User: The target is a PqqD family chaperone from Bacillaceae, involved in lasso peptide biosynthesis. Which site does this nanobody cover?

Target sequence: MIIMSKTELNIDLNTTVSQTPGHIVSDMNGEKVMLSVANGKYYNLGAIGGDIWGYIQKPITIDSLVNNLLTKYEVSKLDCQEQVESFLRVLKKEGLINIE

Starting nanobody: DVQLVESGGGLVQPGGSLRLSCAASGFTFSLGGMGWFRQAPGKEREFIGAINLRGGKTYYAISERGRFTISRDNSKNTLYLQMNSLRPEDTAVYYCAAAKLYFPGFYSEELFNYWGQGTLVTVSS

Here is the predicted structure of the unmutated complex.
């Protein structure tokens, strides 16, 4: 029973992420709400999730994504990286992003 | 480091109410969100609801049907779960969870960094 569930989606600072197509985003008072036509669902990205979504419109490394977030949010780089990686895994499960 | 301790669980009759508490300690000022999950025997952990600590907005799983209410004290160090009209299927271990960066539209347990040990709620039929 190795802890292989989370650790081997191959997500690290050198991993590149980008949006999949089929999603429309609206700004609602500084938070972003997404209609995924592809998934037939609405997602409330919030403020932080909305920022992440904006940064991944074009392929970006996780290191660059984290550094962008550190300019706006008061959190350590390690904590930010862990939270971003977890969020990206959730987005991948929903089919919202590509991970290379 | 953040530590979470749940309390208030116990045995209750169907139709009854309970209020669970979650005391947070440590570097709690850096938390972005807190919430509640539960795990019934033999089932996966299920999201109940959460609060964005950066504005106080609460979010609930659709399945709760308005029976549960999340609130916090003025210090923001204690999170509450008020459970009303309890049913035998609400029997579970209830967990408090917290995150430094909170993503309100996504309810996956992997988005929460800190977890309490849980408090058992038993609703006898």

Reply: The site is mostly helical, with a hydrophobic patch that includes target Leu45, Ile48, Ile52, Phe87 and Val90. The binder covers it with Leu101, Phe103, Phe106 and Leu111, all in its third binding loop, CDR3. Binder Lys100 and Glu110 add salt bridges to target Asp79 and Lys93, respectively. Numbering is sequential along each chain, with no antibody scheme.

All structures and binding changes here are computed rather than measured, reflecting how a model rates each variant's interface. Each step is compared with the baseline, the best design so far.

User: What does changing binder Leu101 to Ile do?

Reply: Predicted affinity is about the same, and the starting design remains the baseline. Leu101 rests against target Ile48, Cys80 and Gln83, with a backbone hydrogen bond to Gln83. Isoleucine has the same size and hydrophobicity but branches nearer the backbone. That similarity may explain the tie, although the variant cannot be placed reliably enough to tell whether the contacts survive.

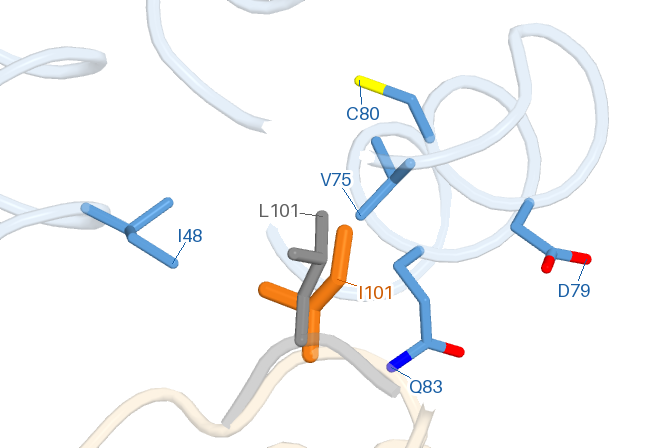
Binder Leu101 to Ile, with the old side chain in gray, the new one in orange, and target Ile48, Val75, Asp79, Cys80 and Gln83 in blue. Dashes in these pictures mark polar contacts in a single prediction; a bond that most other predictions lack is treated as absent in the text.

User: And binder Phe106 to Tyr?

Reply: The modelled interaction gets weaker, so Phe106 stays. Its ring lies among target Tyr43, Leu45, Phe87, Val90 and Leu91. The tyrosine's position is uncertain, but burying its hydroxyl among these largely nonpolar groups could mean giving up water without gaining a hydrogen bond partner.

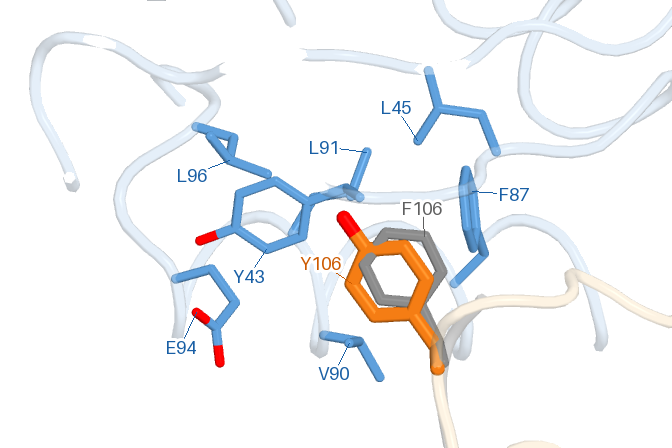
Binder Phe106 to Tyr, with target residues including Tyr43, Leu45, Phe87, Val90 and Leu91.

User: How does binder Leu111 to Tyr fare?

Reply: The predicted effect is negative, and the substitution is dropped. Leu111 fits against target Ser86, Phe87 and Val90, along one face of a helix. Tyrosine is longer, flatter and polar at its tip, so it may suit that face less well, though there is no dependable structure to confirm this.

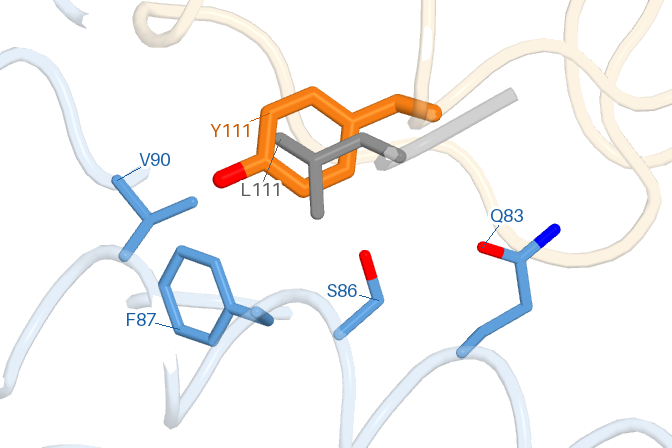
Binder Leu111 to Tyr, beside target Gln83, Ser86, Phe87 and Val90.

User: What about binder Leu101 to Trp together with Leu111 to Thr?

Reply: The pair is predicted to diminish binding, so both leucines remain. The new contacts are unresolved. Tryptophan could crowd the space by target Ile48, Cys80 and Gln83, while the smaller, more polar threonine could cover less of target Phe87 and Val90. Either or both may be responsible.

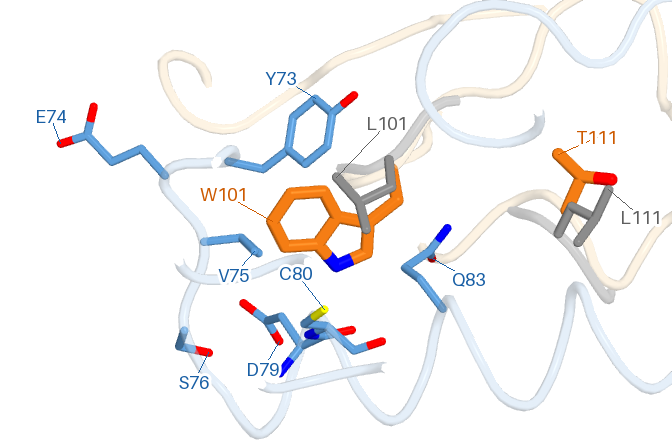
Binder Leu101 to Trp and Leu111 to Thr, laid onto the earlier design's pose, with target residues including Val75, Asp79, Cys80 and Gln83.

User: Suppose a step changes binder Phe103 to Leu and Glu110 to Gln?

Reply: Predicted affinity is lower, and neither is kept. Phe103 lies against target Ile48, Gly49, Ile52 and Phe87. Glu110 touches target Val90, makes a backbone hydrogen bond to Ser86 and pairs with Lys93. Leucine gives up the broad ring and glutamine the negative charge. Both losses plausibly matter, but their effects cannot be separated, and the variant's placement is unclear.

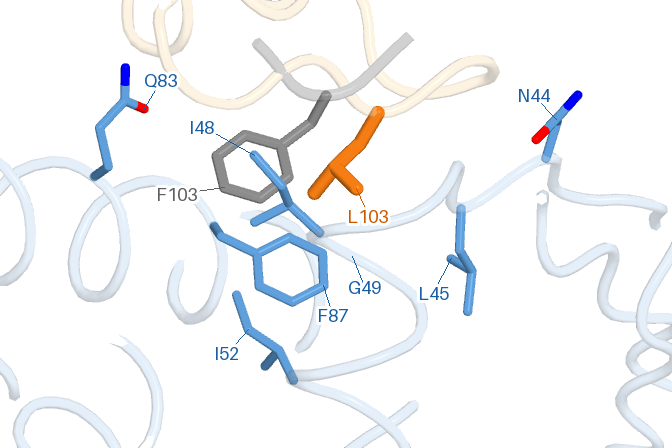
Binder Phe103 to Leu, with target residues including Ile48, Gly49, Ile52 and Phe87.

User: What happens with binder Phe103 to Trp alone?

Reply: The modelled interaction weakens, leaving the baseline unchanged. Target Gly49 has no side chain, which may leave a hollow between Ile48, Ile52 and Phe87 that suits a single ring. Tryptophan's double ring may be too large for it, although no trustworthy arrangement emerges for this variant.

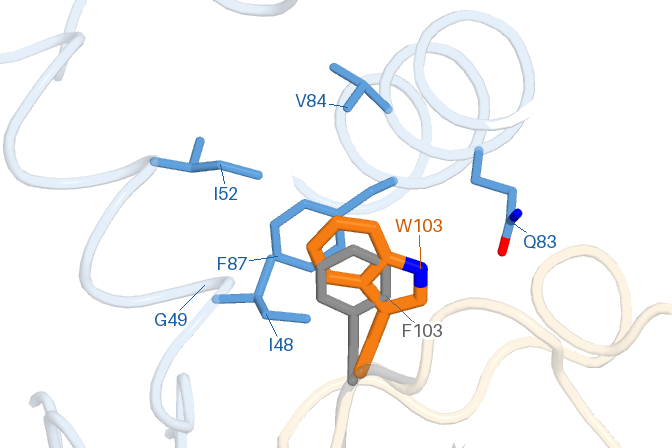
Binder Phe103 to Trp, among target Ile48, Gly49, Ile52, Gln83, Val84 and Phe87.

User: And binder Leu111 to Phe?

Reply: This substitution has a negative predicted effect and is set aside. How the ring would meet target Ser86, Phe87 and Val90 is uncertain. Since phenylalanine and tyrosine both fall short here, the hydroxyl is unlikely to be the whole problem, and the ring's bulk or shape is the more probable cause.

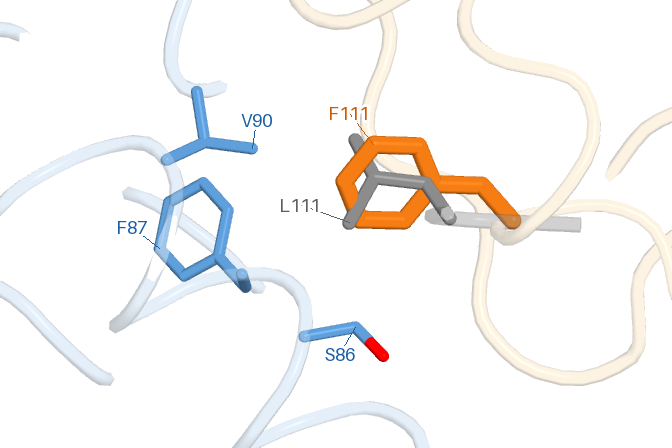
Binder Leu111 to Phe, beside target Ser86, Phe87 and Val90.

User: What comes of binder Phe29 to Ser with Tyr102 to Phe?

Reply: Predicted affinity is much higher, and this variant becomes the baseline. Position 29, in CDR1, has no lasting target contact before or after. Position 102, in CDR3, only grazes target Ile48 with either ring.

The contacts change elsewhere. Binder Lys57 gains a salt bridge and Tyr59 a hydrogen bond, both to target Glu31, and binder Leu101 now reaches target Val75. Binder Glu110 loses its backbone hydrogen bond to target Ser86. Removing a ring at 29 or a hydroxyl at 102 may let the loops settle differently, but neither substitution can take the credit alone.

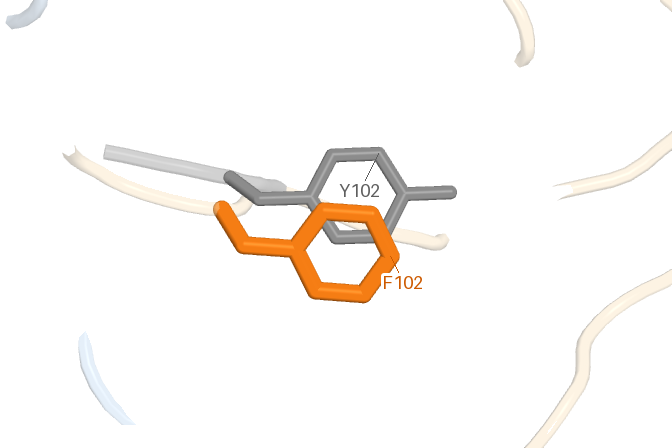
Binder Tyr102 to Phe, with no target residue close enough to be drawn.

User: What does binder Ala99 to Tyr do?

Reply: It is predicted to diminish binding sharply, so Ala99 stays. This small CDR3 residue just brushes target Gln83. The variant has no reliable bound structure, but a large ring here could crowd the neighbouring loop residues that hold the target.

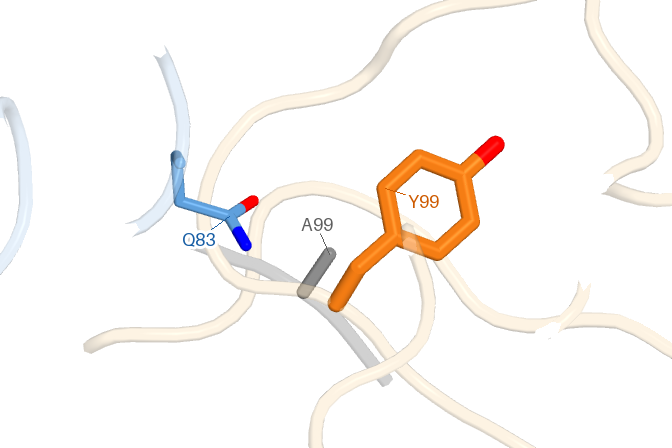
Binder Ala99 to Tyr, near target Gln83.

User: How about binder Phe102 to Asn?

Reply: The modelled interaction gets much weaker, and Phe102 is retained. It hardly meets target Ile48, and the asparagine variant cannot be placed with confidence, so direct contacts do not explain the drop. The ring may support the shape of CDR3 in a way that a small polar amide cannot.

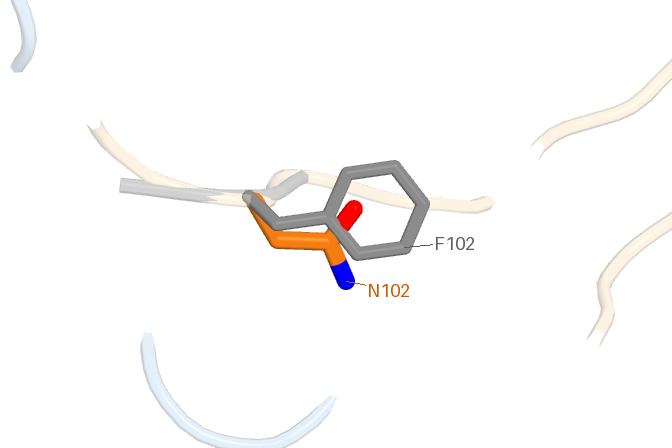
Binder Phe102 to Asn, with no target residue near enough to show.

User: And binder Phe103 to Met?

Reply: The predicted effect is strongly negative, so the baseline stands. Methionine is hydrophobic but flexible, and lacks the flat face that phenylalanine presents to target Ile48, Gly49, Ile52 and Phe87. Its own contacts are undetermined. Together with the tryptophan result, this suggests that the position needs a particular shape as well as hydrophobicity.

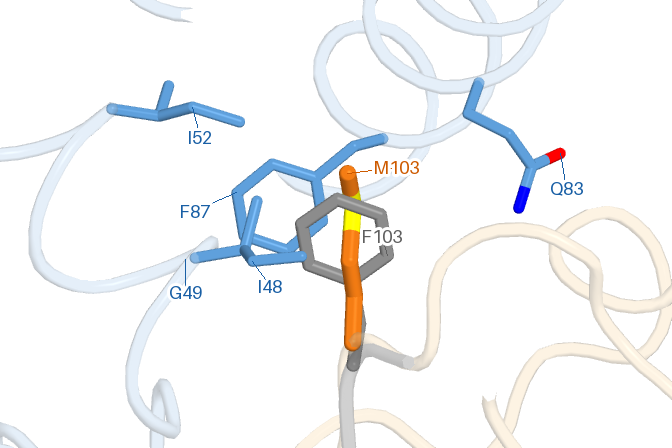
Binder Phe103 to Met, among target Ile48, Gly49, Ile52, Gln83 and Phe87.

User: What follows from binder Tyr107 to Glu?

Reply: It is predicted to boost binding, and Glu107 joins the baseline. Neither residue at this CDR3 position touches the target consistently, so contacts offer no explanation. A charged side chain may be more comfortable facing water, or may influence the loop indirectly.

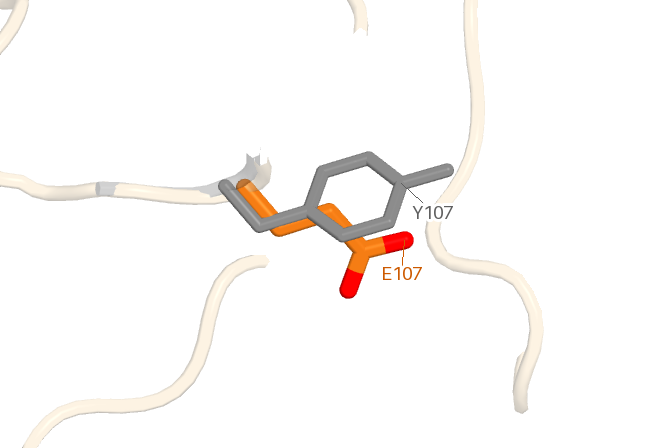
Binder Tyr107 to Glu, with no target residue within drawing range.

User: What about binder Arg54 to Tyr plus Leu111 to Gly?

Reply: Predicted affinity is far lower, and both are discarded. Arg54, in CDR2, only skims target Tyr73, whereas Leu111 covers target Ser86, Phe87 and Val90. Glycine removes that side chain and loosens the backbone, which is a plausible cause. However, the variant's geometry is uncertain, and a contribution from Tyr54 cannot be excluded.

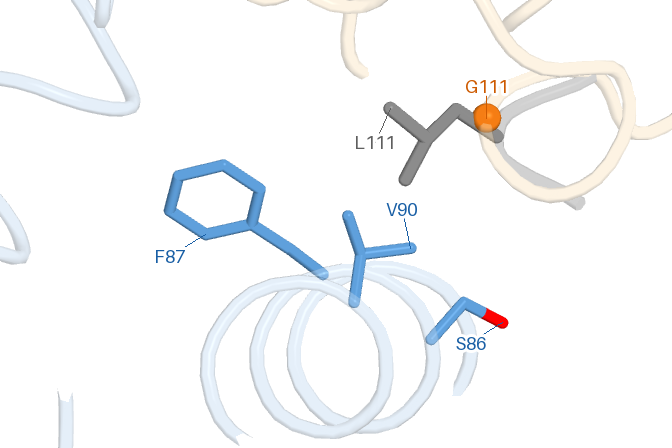
Binder Leu111 to Gly, laid onto the earlier design's pose, with target Ser86, Phe87 and Val90.

User: How does binder Asn113 to Ala fare?

Reply: The modelled interaction gets stronger, and Ala113 is carried forward. Asn113, in CDR3, forms a hydrogen bond to target Gln83 in the starting design, but scarcely reaches it in the current baseline. Alanine makes no persistent contact, so the gain has no direct explanation. Removing a polar group that lacks a good partner may help.

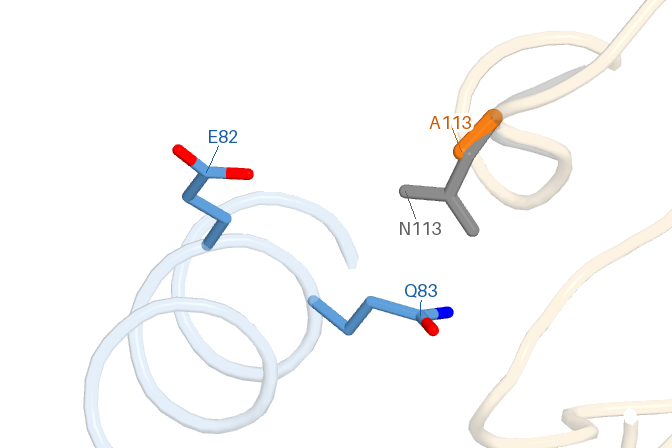
Binder Asn113 to Ala, near target Glu82 and Gln83.

User: And binder Lys100 to His with Leu111 to Tyr?

Reply: This step has a large negative predicted effect, and neither substitution is kept. Lys100 lies along target Asp79, forms a salt bridge with it and makes a backbone hydrogen bond to Gln83. Histidine is shorter and mostly neutral, so it would probably lose the bridge, though the new contacts are unknown. Tyr111 alone is unfavorable in the starting design, so the loss cannot be assigned to histidine.

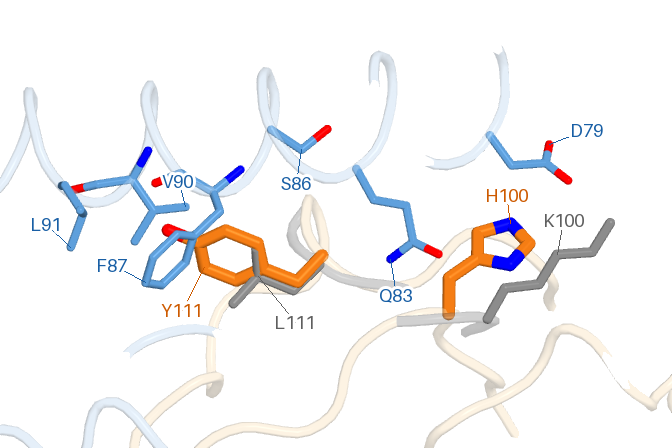
Binder Lys100 to His and Leu111 to Tyr, laid onto the earlier design's pose, with target residues including Asp79, Gln83, Phe87 and Val90.

User: What happens with binder Lys57 to Asn and Gly105 to Tyr?

Reply: Together they are predicted to diminish binding greatly, so the baseline holds. Lys57, in CDR2, has a salt bridge to target Glu31, while Asn57 keeps no regular contact. Gly105, in CDR3, shares a backbone-to-backbone hydrogen bond with target Asn44. Tyr105 instead lies against target Glu31, Asn44 and Gly46 and hydrogen bonds to Glu31.

Binder Tyr59 also loses its packing against target Glu31, as does binder Phe106 against target Tyr43 and Glu94. The added ring may displace the loop, but that cannot be separated from the lost charge. New contacts need not repay the ones they replace.

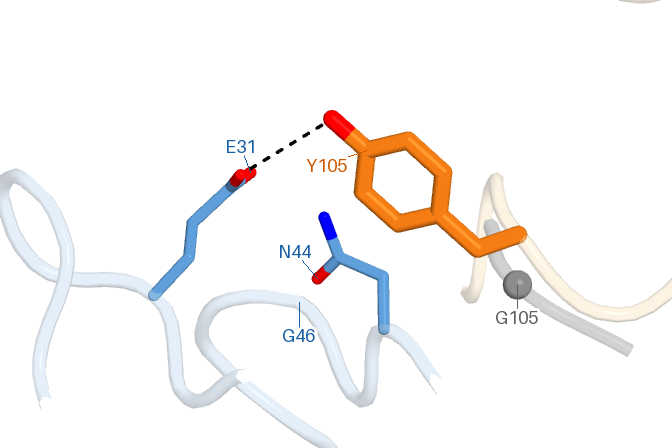
Binder Gly105 to Tyr, with target Glu31, Asn44 and Gly46.

User: Which design is best overall?

Reply: It is the binder carrying Phe29 to Ser, Tyr102 to Phe, Tyr107 to Glu and Asn113 to Ala. Its predicted affinity is far higher than the starting design's, and its interface is modelled with confidence.

Final nanobody: DVQLVESGGGLVQPGGSLRLSCAASGFTSSLGGMGWFRQAPGKEREFIGAINLRGGKTYYAISERGRFTISRDNSKNTLYLQMNSLRPEDTAVYYCAAAKLFFPGFESEELFAYWGQGTLVTVSS

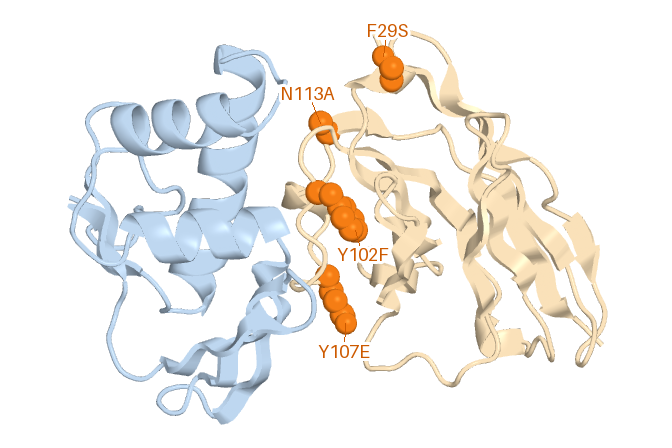
The whole final complex, with the target in pale blue, the binder in pale orange and the side chains that differ from the start as orange spheres.

User: What does this target want from a binder?

Reply: The predictions favor a closely fitted hydrophobic CDR3: phenylalanine at binder positions 103 and 106, leucine at 111, and a medium aliphatic side chain at 101, where leucine and isoleucine come out alike. Around this core, the favored design pairs binder Lys100 with target Asp79, binder Glu110 with target Lys93, and binder Lys57 and Tyr59 with target Glu31. Binder Gly105 meets the backbone of target Asn44. No step isolates these polar contacts, so their individual worth is less certain.

The predictions disfavor aromatic rings at binder position 111, tryptophan or methionine at 103, tyrosine at 99 or 106, and asparagine at 102. The predicted gains come from positions with little or no target contact, which favors keeping the core intact and adjusting the residues around it.